A tryptophan, set in a strand with two more tryptophans close by, is the landmark of this site on an NPCBM/NEW2 domain-containing protein from an unclassified Streptomyces. The binder is a helical miniprotein of 93 residues. Every structure and outcome here comes from computational prediction of the interface, and none is measured.

Target sequence: PKPAQGFQLASLAHSPYGNHTGPEVQTWRSSWVWQRWGLEVGDRRFGHGITVNSRSSVEITLNRQCGAFSARAGVDGLSVLTDATVRFSVYADGQRLWQSGALGYRDPAVAVQVPLTGRTSLRLVVERAGGGSLPTLASWADAVISCR

Starting binder: SSDMSIEELYKLAMELAKDAPEDLKELIKEIAEEGTEKSKILLLMMLEMLKKMKEFLSDPEFKKEIEEAGDIKDYYKEMKFMIEELKKELDSQ

The landmark is the target's W34, and its neighbours are W32 and W37. The binder's helix 5 lies along these rings and continues past target L137, P135 and N53. Its helix 3 crosses the target's L78, V80, L81 and L134 and reaches toward E40 and R45. Each candidate is made from the working design, the best so far, and compared with it.

Would the binder be predicted to bind better or worse after M49->F and M82->Y?

Result: Worse. In helix 3, F49 keeps the methionine's contact with target L78 and adds W34. In helix 5, Y82 still meets target W32 and W34 but misses L137, and binder E89 loses its salt bridge to target R128. Rigid rings may fit here less well than flexible methionines, though either edit could be responsible.

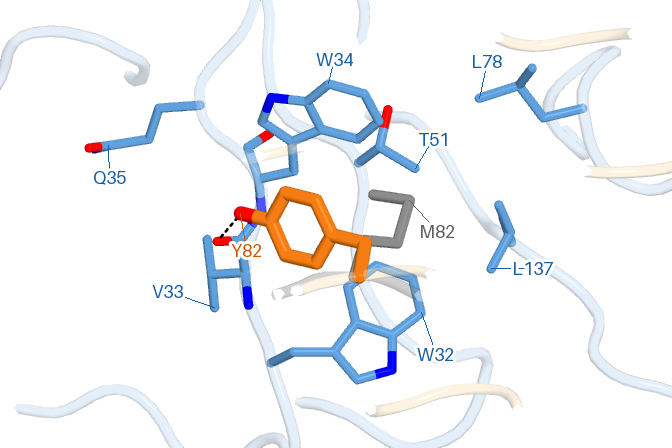
M82->Y beside target W32, W34 and L137, with the old side chain gray, the new one orange and target residues blue. Only one of the repeated predictions is pictured each time, with dashes for its possible hydrogen bonds; the description keeps to bonds found in a majority of the models.

Is the predicted effect of M49->L on affinity enhancing, neutral or detrimental?

Result: Detrimental. Leucine rests against target L78 just as methionine does, so the contacts do not explain the loss. An unbranched chain may simply settle better here, which would also fit the phenylalanine candidate.

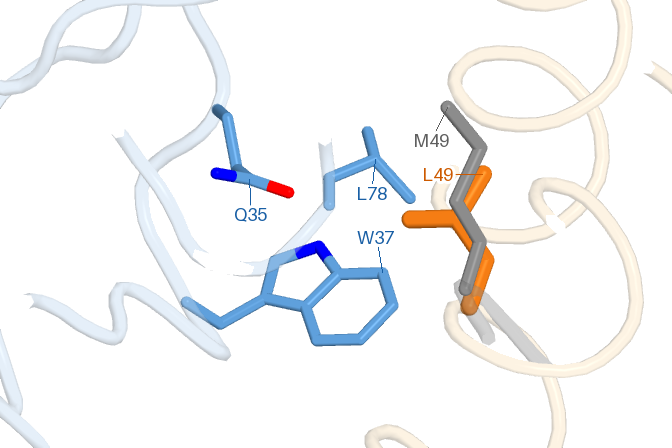
M49->L with target Q35, W37 and L78.

True or false: a candidate with E48->I and E78->Y is predicted to bind about as well as the working design?

Result: False; it is predicted to bind far worse. Before the edits, binder E48 lies against target L78 and V80, near the like charge of E40, and binder E78 lies against W34. Afterward the model cannot place the binder with confidence, so there are no reliable new contacts to read and neither edit can be singled out.

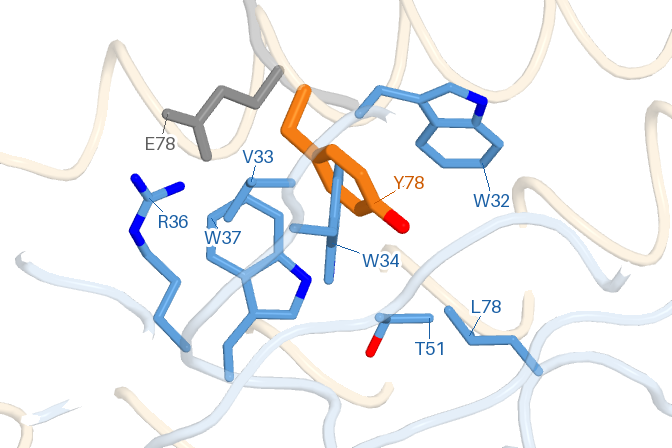
E78->Y, with the candidate laid onto the earlier design's pose, near target W32, W34 and R36.

Does E55->W make the modelled association less stable?

Result: No, stability is about the same. The glutamate in helix 3 only grazes target R45, while tryptophan lies against it. An aromatic ring can pair well with arginine, but this added contact brings no clear gain, and the edit is dropped.

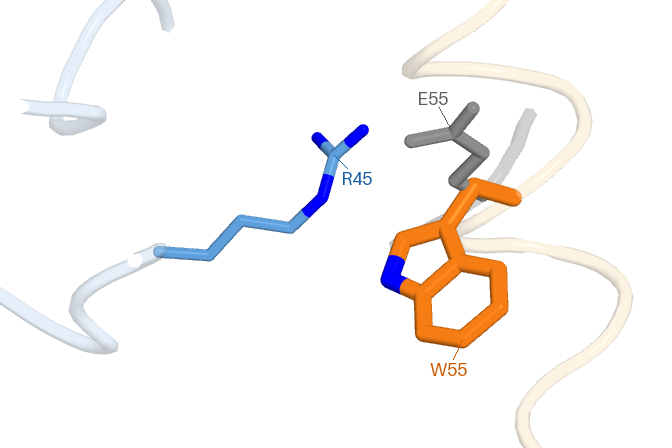
E55->W next to target R45.

In the model, does E78->Q tighten or loosen the complex?

Result: It tightens the complex. Glutamine keeps the contact with target W34 and adds a hydrogen bond to it. Elsewhere, binder F56 gains target L39 and binder E85 gains W32. A neutral amide of the same length probably sits more comfortably than a charge beside the large ring. Q78 joins the working design.

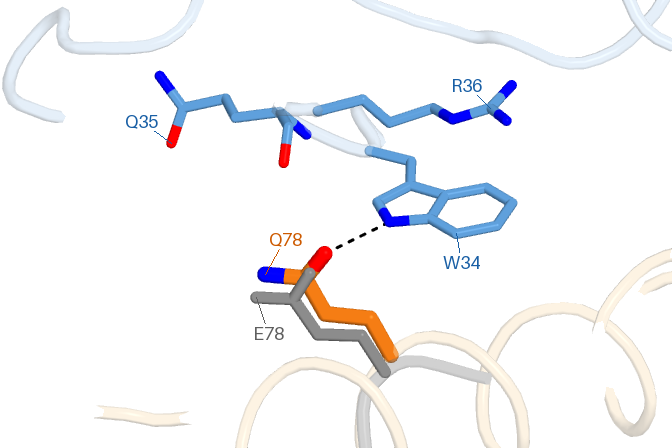
E78->Q with target W34, Q35 and R36.

What is the expected binding outcome of I41->A?

Result: Probably unchanged binding. Isoleucine in helix 3 touches target L81, L134 and P135, whereas alanine reaches only P135. Those lost contacts apparently contribute little. With nothing gained, the working design keeps I41.

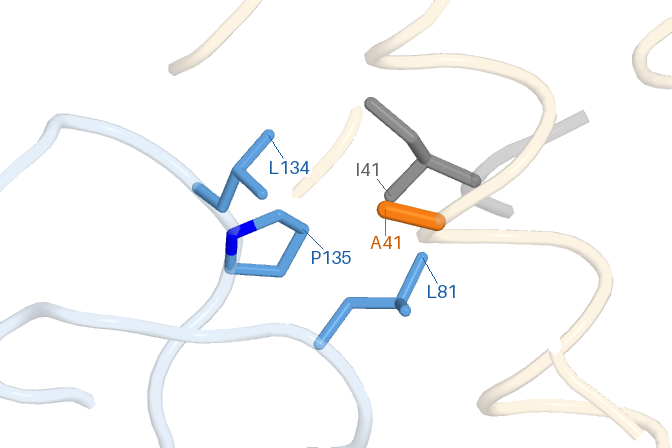
I41->A facing target L81, L134 and P135.

Should we expect better or worse binding after E85->Q?

Result: Worse, apparently. In helix 5, the glutamate leans on target W32, and the glutamine touches W34 instead. Contact with W32 may be the more useful, although that alone is a thin explanation. The swap that helps at binder position 78 does not transfer to this spot.

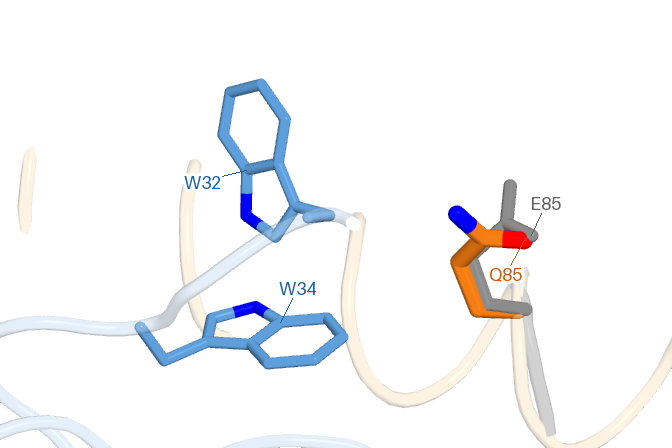
E85->Q near target W32 and W34.

How would you classify the effect of M82->N on predicted affinity: enhancing, neutral or detrimental?

Result: Detrimental. The short, polar asparagine still touches target W32 and W34 but loses L137, and a new contact between binder E55 and target R45 does not compensate. Tyrosine also misses L137, which suggests that this position needs a flexible, nonpolar chain able to span both tryptophans and the leucine.

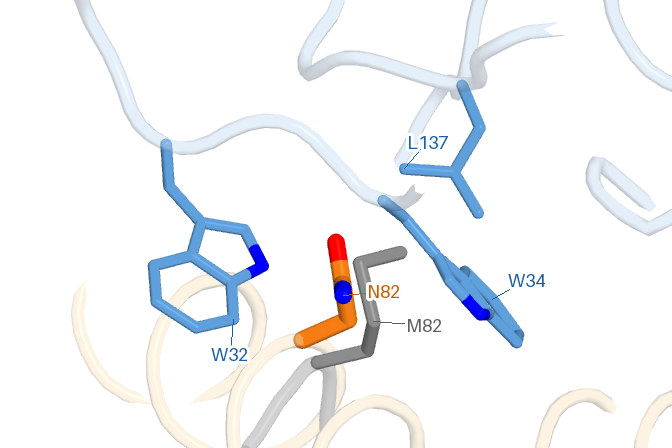
M82->N among target W32, W34 and L137.

Suppose someone claims that E55->D with Y75->F leaves predicted binding about equal. True or false?

Result: False; the candidate is predicted to bind better. In the working design, binder E55 sits near the like charge of target E40. The shorter aspartate avoids this and just brushes R45. In helix 5, F75 meets target W34 as the tyrosine does, without the hydroxyl. Binder Q78 gains target W32 and M82 gains V52, while E85 lets go of W32.

Less repulsion and a more hydrophobic ring are both plausible reasons, though the neutral result with W55 hints that removing the repulsion is not enough. Both edits are carried forward.

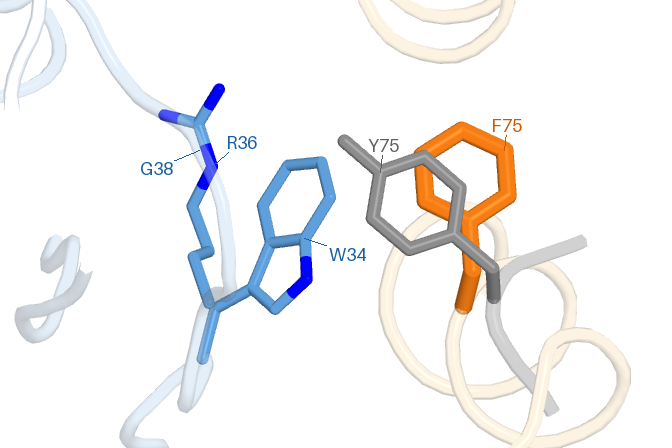
Y75->F with target W34, R36 and G38.

Is the predicted association less stable after M53->S and F56->Y?

Result: Yes, much less stable. Binder position 53 has no lasting contact with the target in either form. At binder position 56, also in helix 3, tyrosine keeps target G38, L39 and R45 but loses E40, and binder F62 parts from target F46. The hydroxyl may be poorly accommodated, or serine may weaken the binder's own helix and core.

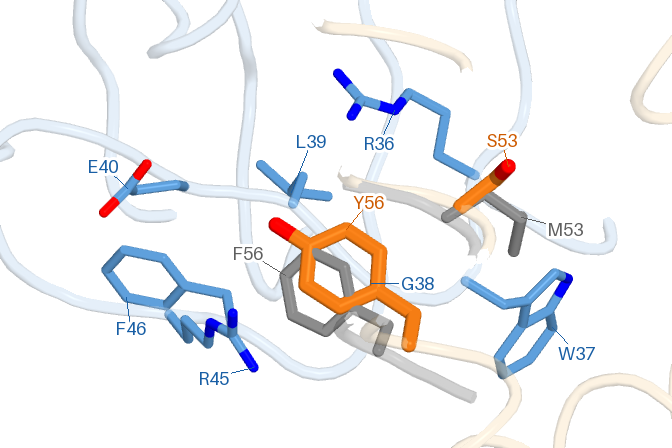
F56->Y and M53->S, with target G38, L39, E40 and R45.

Do A69->K and E89->D tighten or loosen the modelled complex?

Result: They tighten it. In helix 4, lysine touches target W37 as alanine does. In helix 5, aspartate keeps the hydrogen bond to target N53. Since the partners are unchanged, any reason is tentative: lysine can lay its long chain and positive charge along a tryptophan ring, and aspartate has less flexibility to give up on binding. The pair enters the working design.

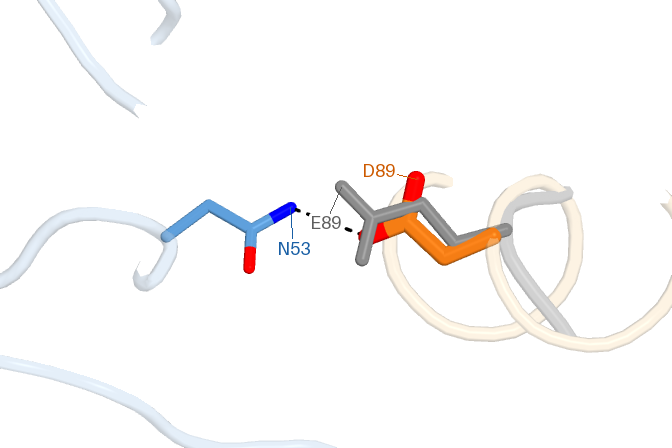
E89->D beside target N53.

What binding outcome would you expect from I41->M and L90->M?

Result: Probably greatly diminished binding. Binder M41 keeps target L81 and L134 but loses P135, while M90 still meets P135. Farther off, binder F62 loses target F46, I66 loses W37 and Q78 loses W32, although E85 regains W32. Given that alanine is tolerated at position 41, the longer methionine there or the change at 90 may disturb how the whole binder sits.

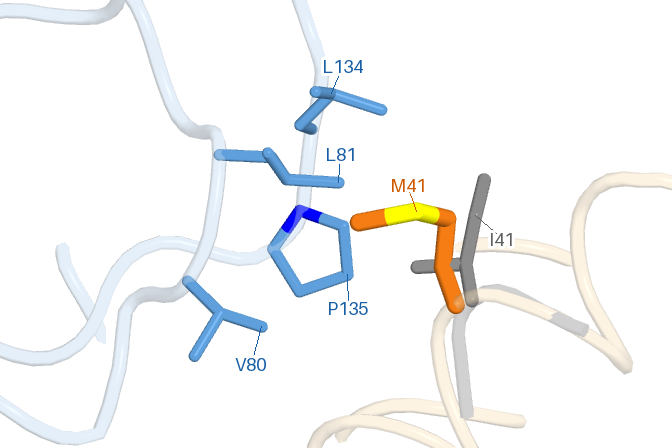
I41->M with target L81, L134 and P135.

Is binding predicted to be better or worse after D89->S and Q93->E?

Result: Worse. Binder S89 still forms a hydrogen bond with target N53. At the binder's tail, Q93 hydrogen bonds to target S133, including its backbone, and E93 trades those bonds for a salt bridge with target R55. That may be a poor exchange, but the serine could also contribute.

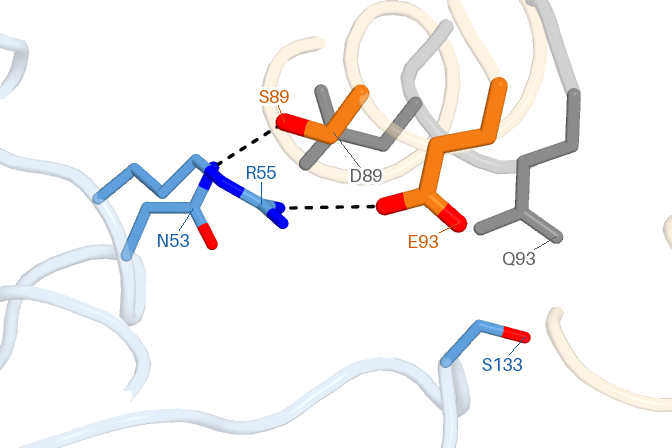
Q93->E and D89->S, with target N53, R55 and S133.

Enhancing, neutral or detrimental: what do L44->K and F56->Y do to predicted affinity?

Result: Strongly detrimental. Binder L44 rests on target L81, which lysine hardly reaches, and a charge is an unlikely match for that nonpolar spot. Y56 leaves target G38, L39 and R45 for E40, while binder F62 picks up G38 and L39 and E65 picks up G47. Along helix 3, I41 loses target P135, M45 loses L137 and E48 loses L78. Tyrosine at 56 now appears in two large predicted losses, which makes it suspect, though it is never tested alone.

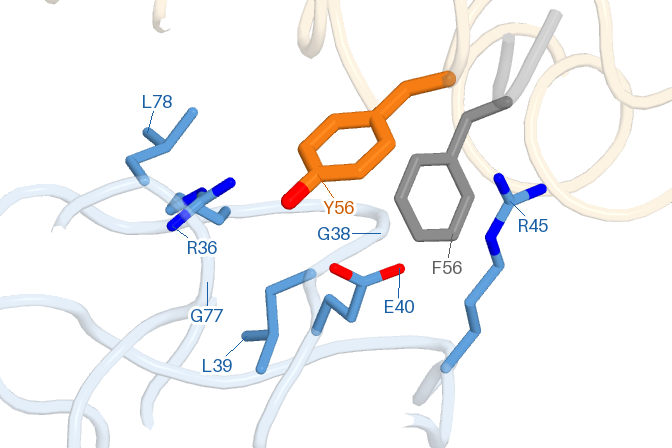
F56->Y near target G38, L39, E40 and R45.

True or false: with E48->Q and Q78->E, the binder is expected to hold the target about as well as before?

Result: False; predicted binding is far worse, and the binder shifts on the target. Binder Q48 loses target V80 and only skims L78. Binder E78 leaves target W32 and W34 for a salt bridge with R36. The binder's F56 and F75 gain target W37, but F56 loses L39, F62 loses R45, and the salt bridge from D59 to R45 breaks. Undoing the helpful glutamine probably accounts for part of the loss, and the share due to Q48 is unknown.

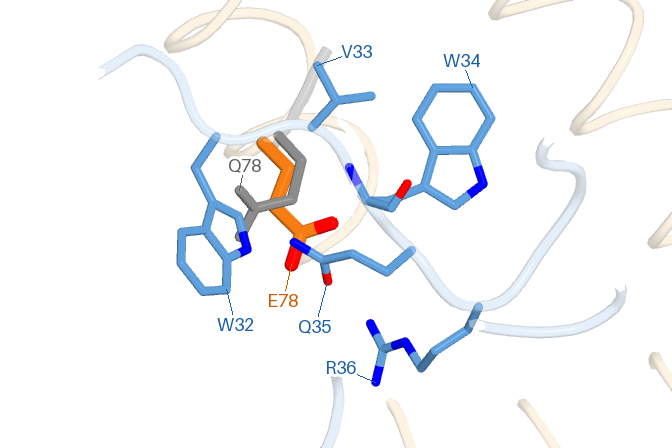
Q78->E with target W32, W34 and R36.

The best design overall carries E55->D, A69->K, Y75->F, E78->Q and E89->D. It has a confidently modelled interface and is predicted to bind far better than the starting binder.

Final binder: SSDMSIEELYKLAMELAKDAPEDLKELIKEIAEEGTEKSKILLLMMLEMLKKMKDFLSDPEFKKEIEEKGDIKDFYKQMKFMIEELKKDLDSQ

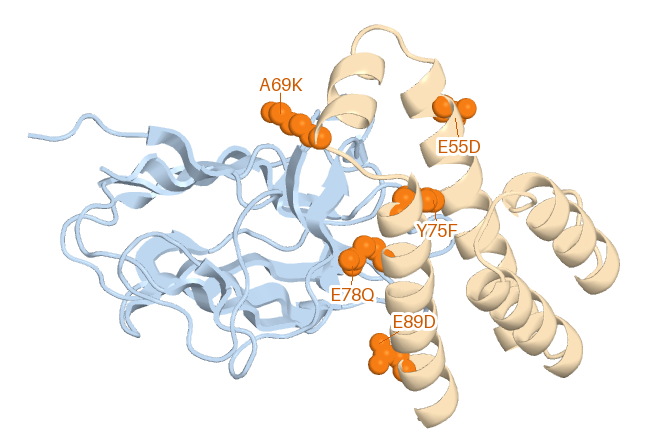
The whole final complex, with the target pale blue, the binder pale orange and side chains that differ from the start as orange spheres.

What does this target want from a binder? At its W32 and W34, the predictions favor a neutral amide at binder position 78 and a methionine at 82 that also reaches target L137, flanked by F75 and F81, with glutamate retained at 85. Target W37 is covered by binder E65, I66 and K69. Along helix 3, the favored design sets L44, M45, E48 and M49 against the target's nonpolar loops, pairs K52 with target E40, and places F56 beside target L39 and R45, with D59 and F62 also engaging R45. At the far end it keeps L86 and L90 on target P135, D89 bonded to N53 and Q93 bonded to S133.

Extra bulk at binder position 55 and trimming at 41 make little predicted difference. The predictions argue against leucine at 49, asparagine at 82, glutamine at 85 and glutamate at 78. On the weaker evidence of paired edits, they also discourage tyrosine at 56, a charge at 44, methionines at 41 and 90, replacing E48, and giving up the hydrogen bonds of Q93 for a salt bridge.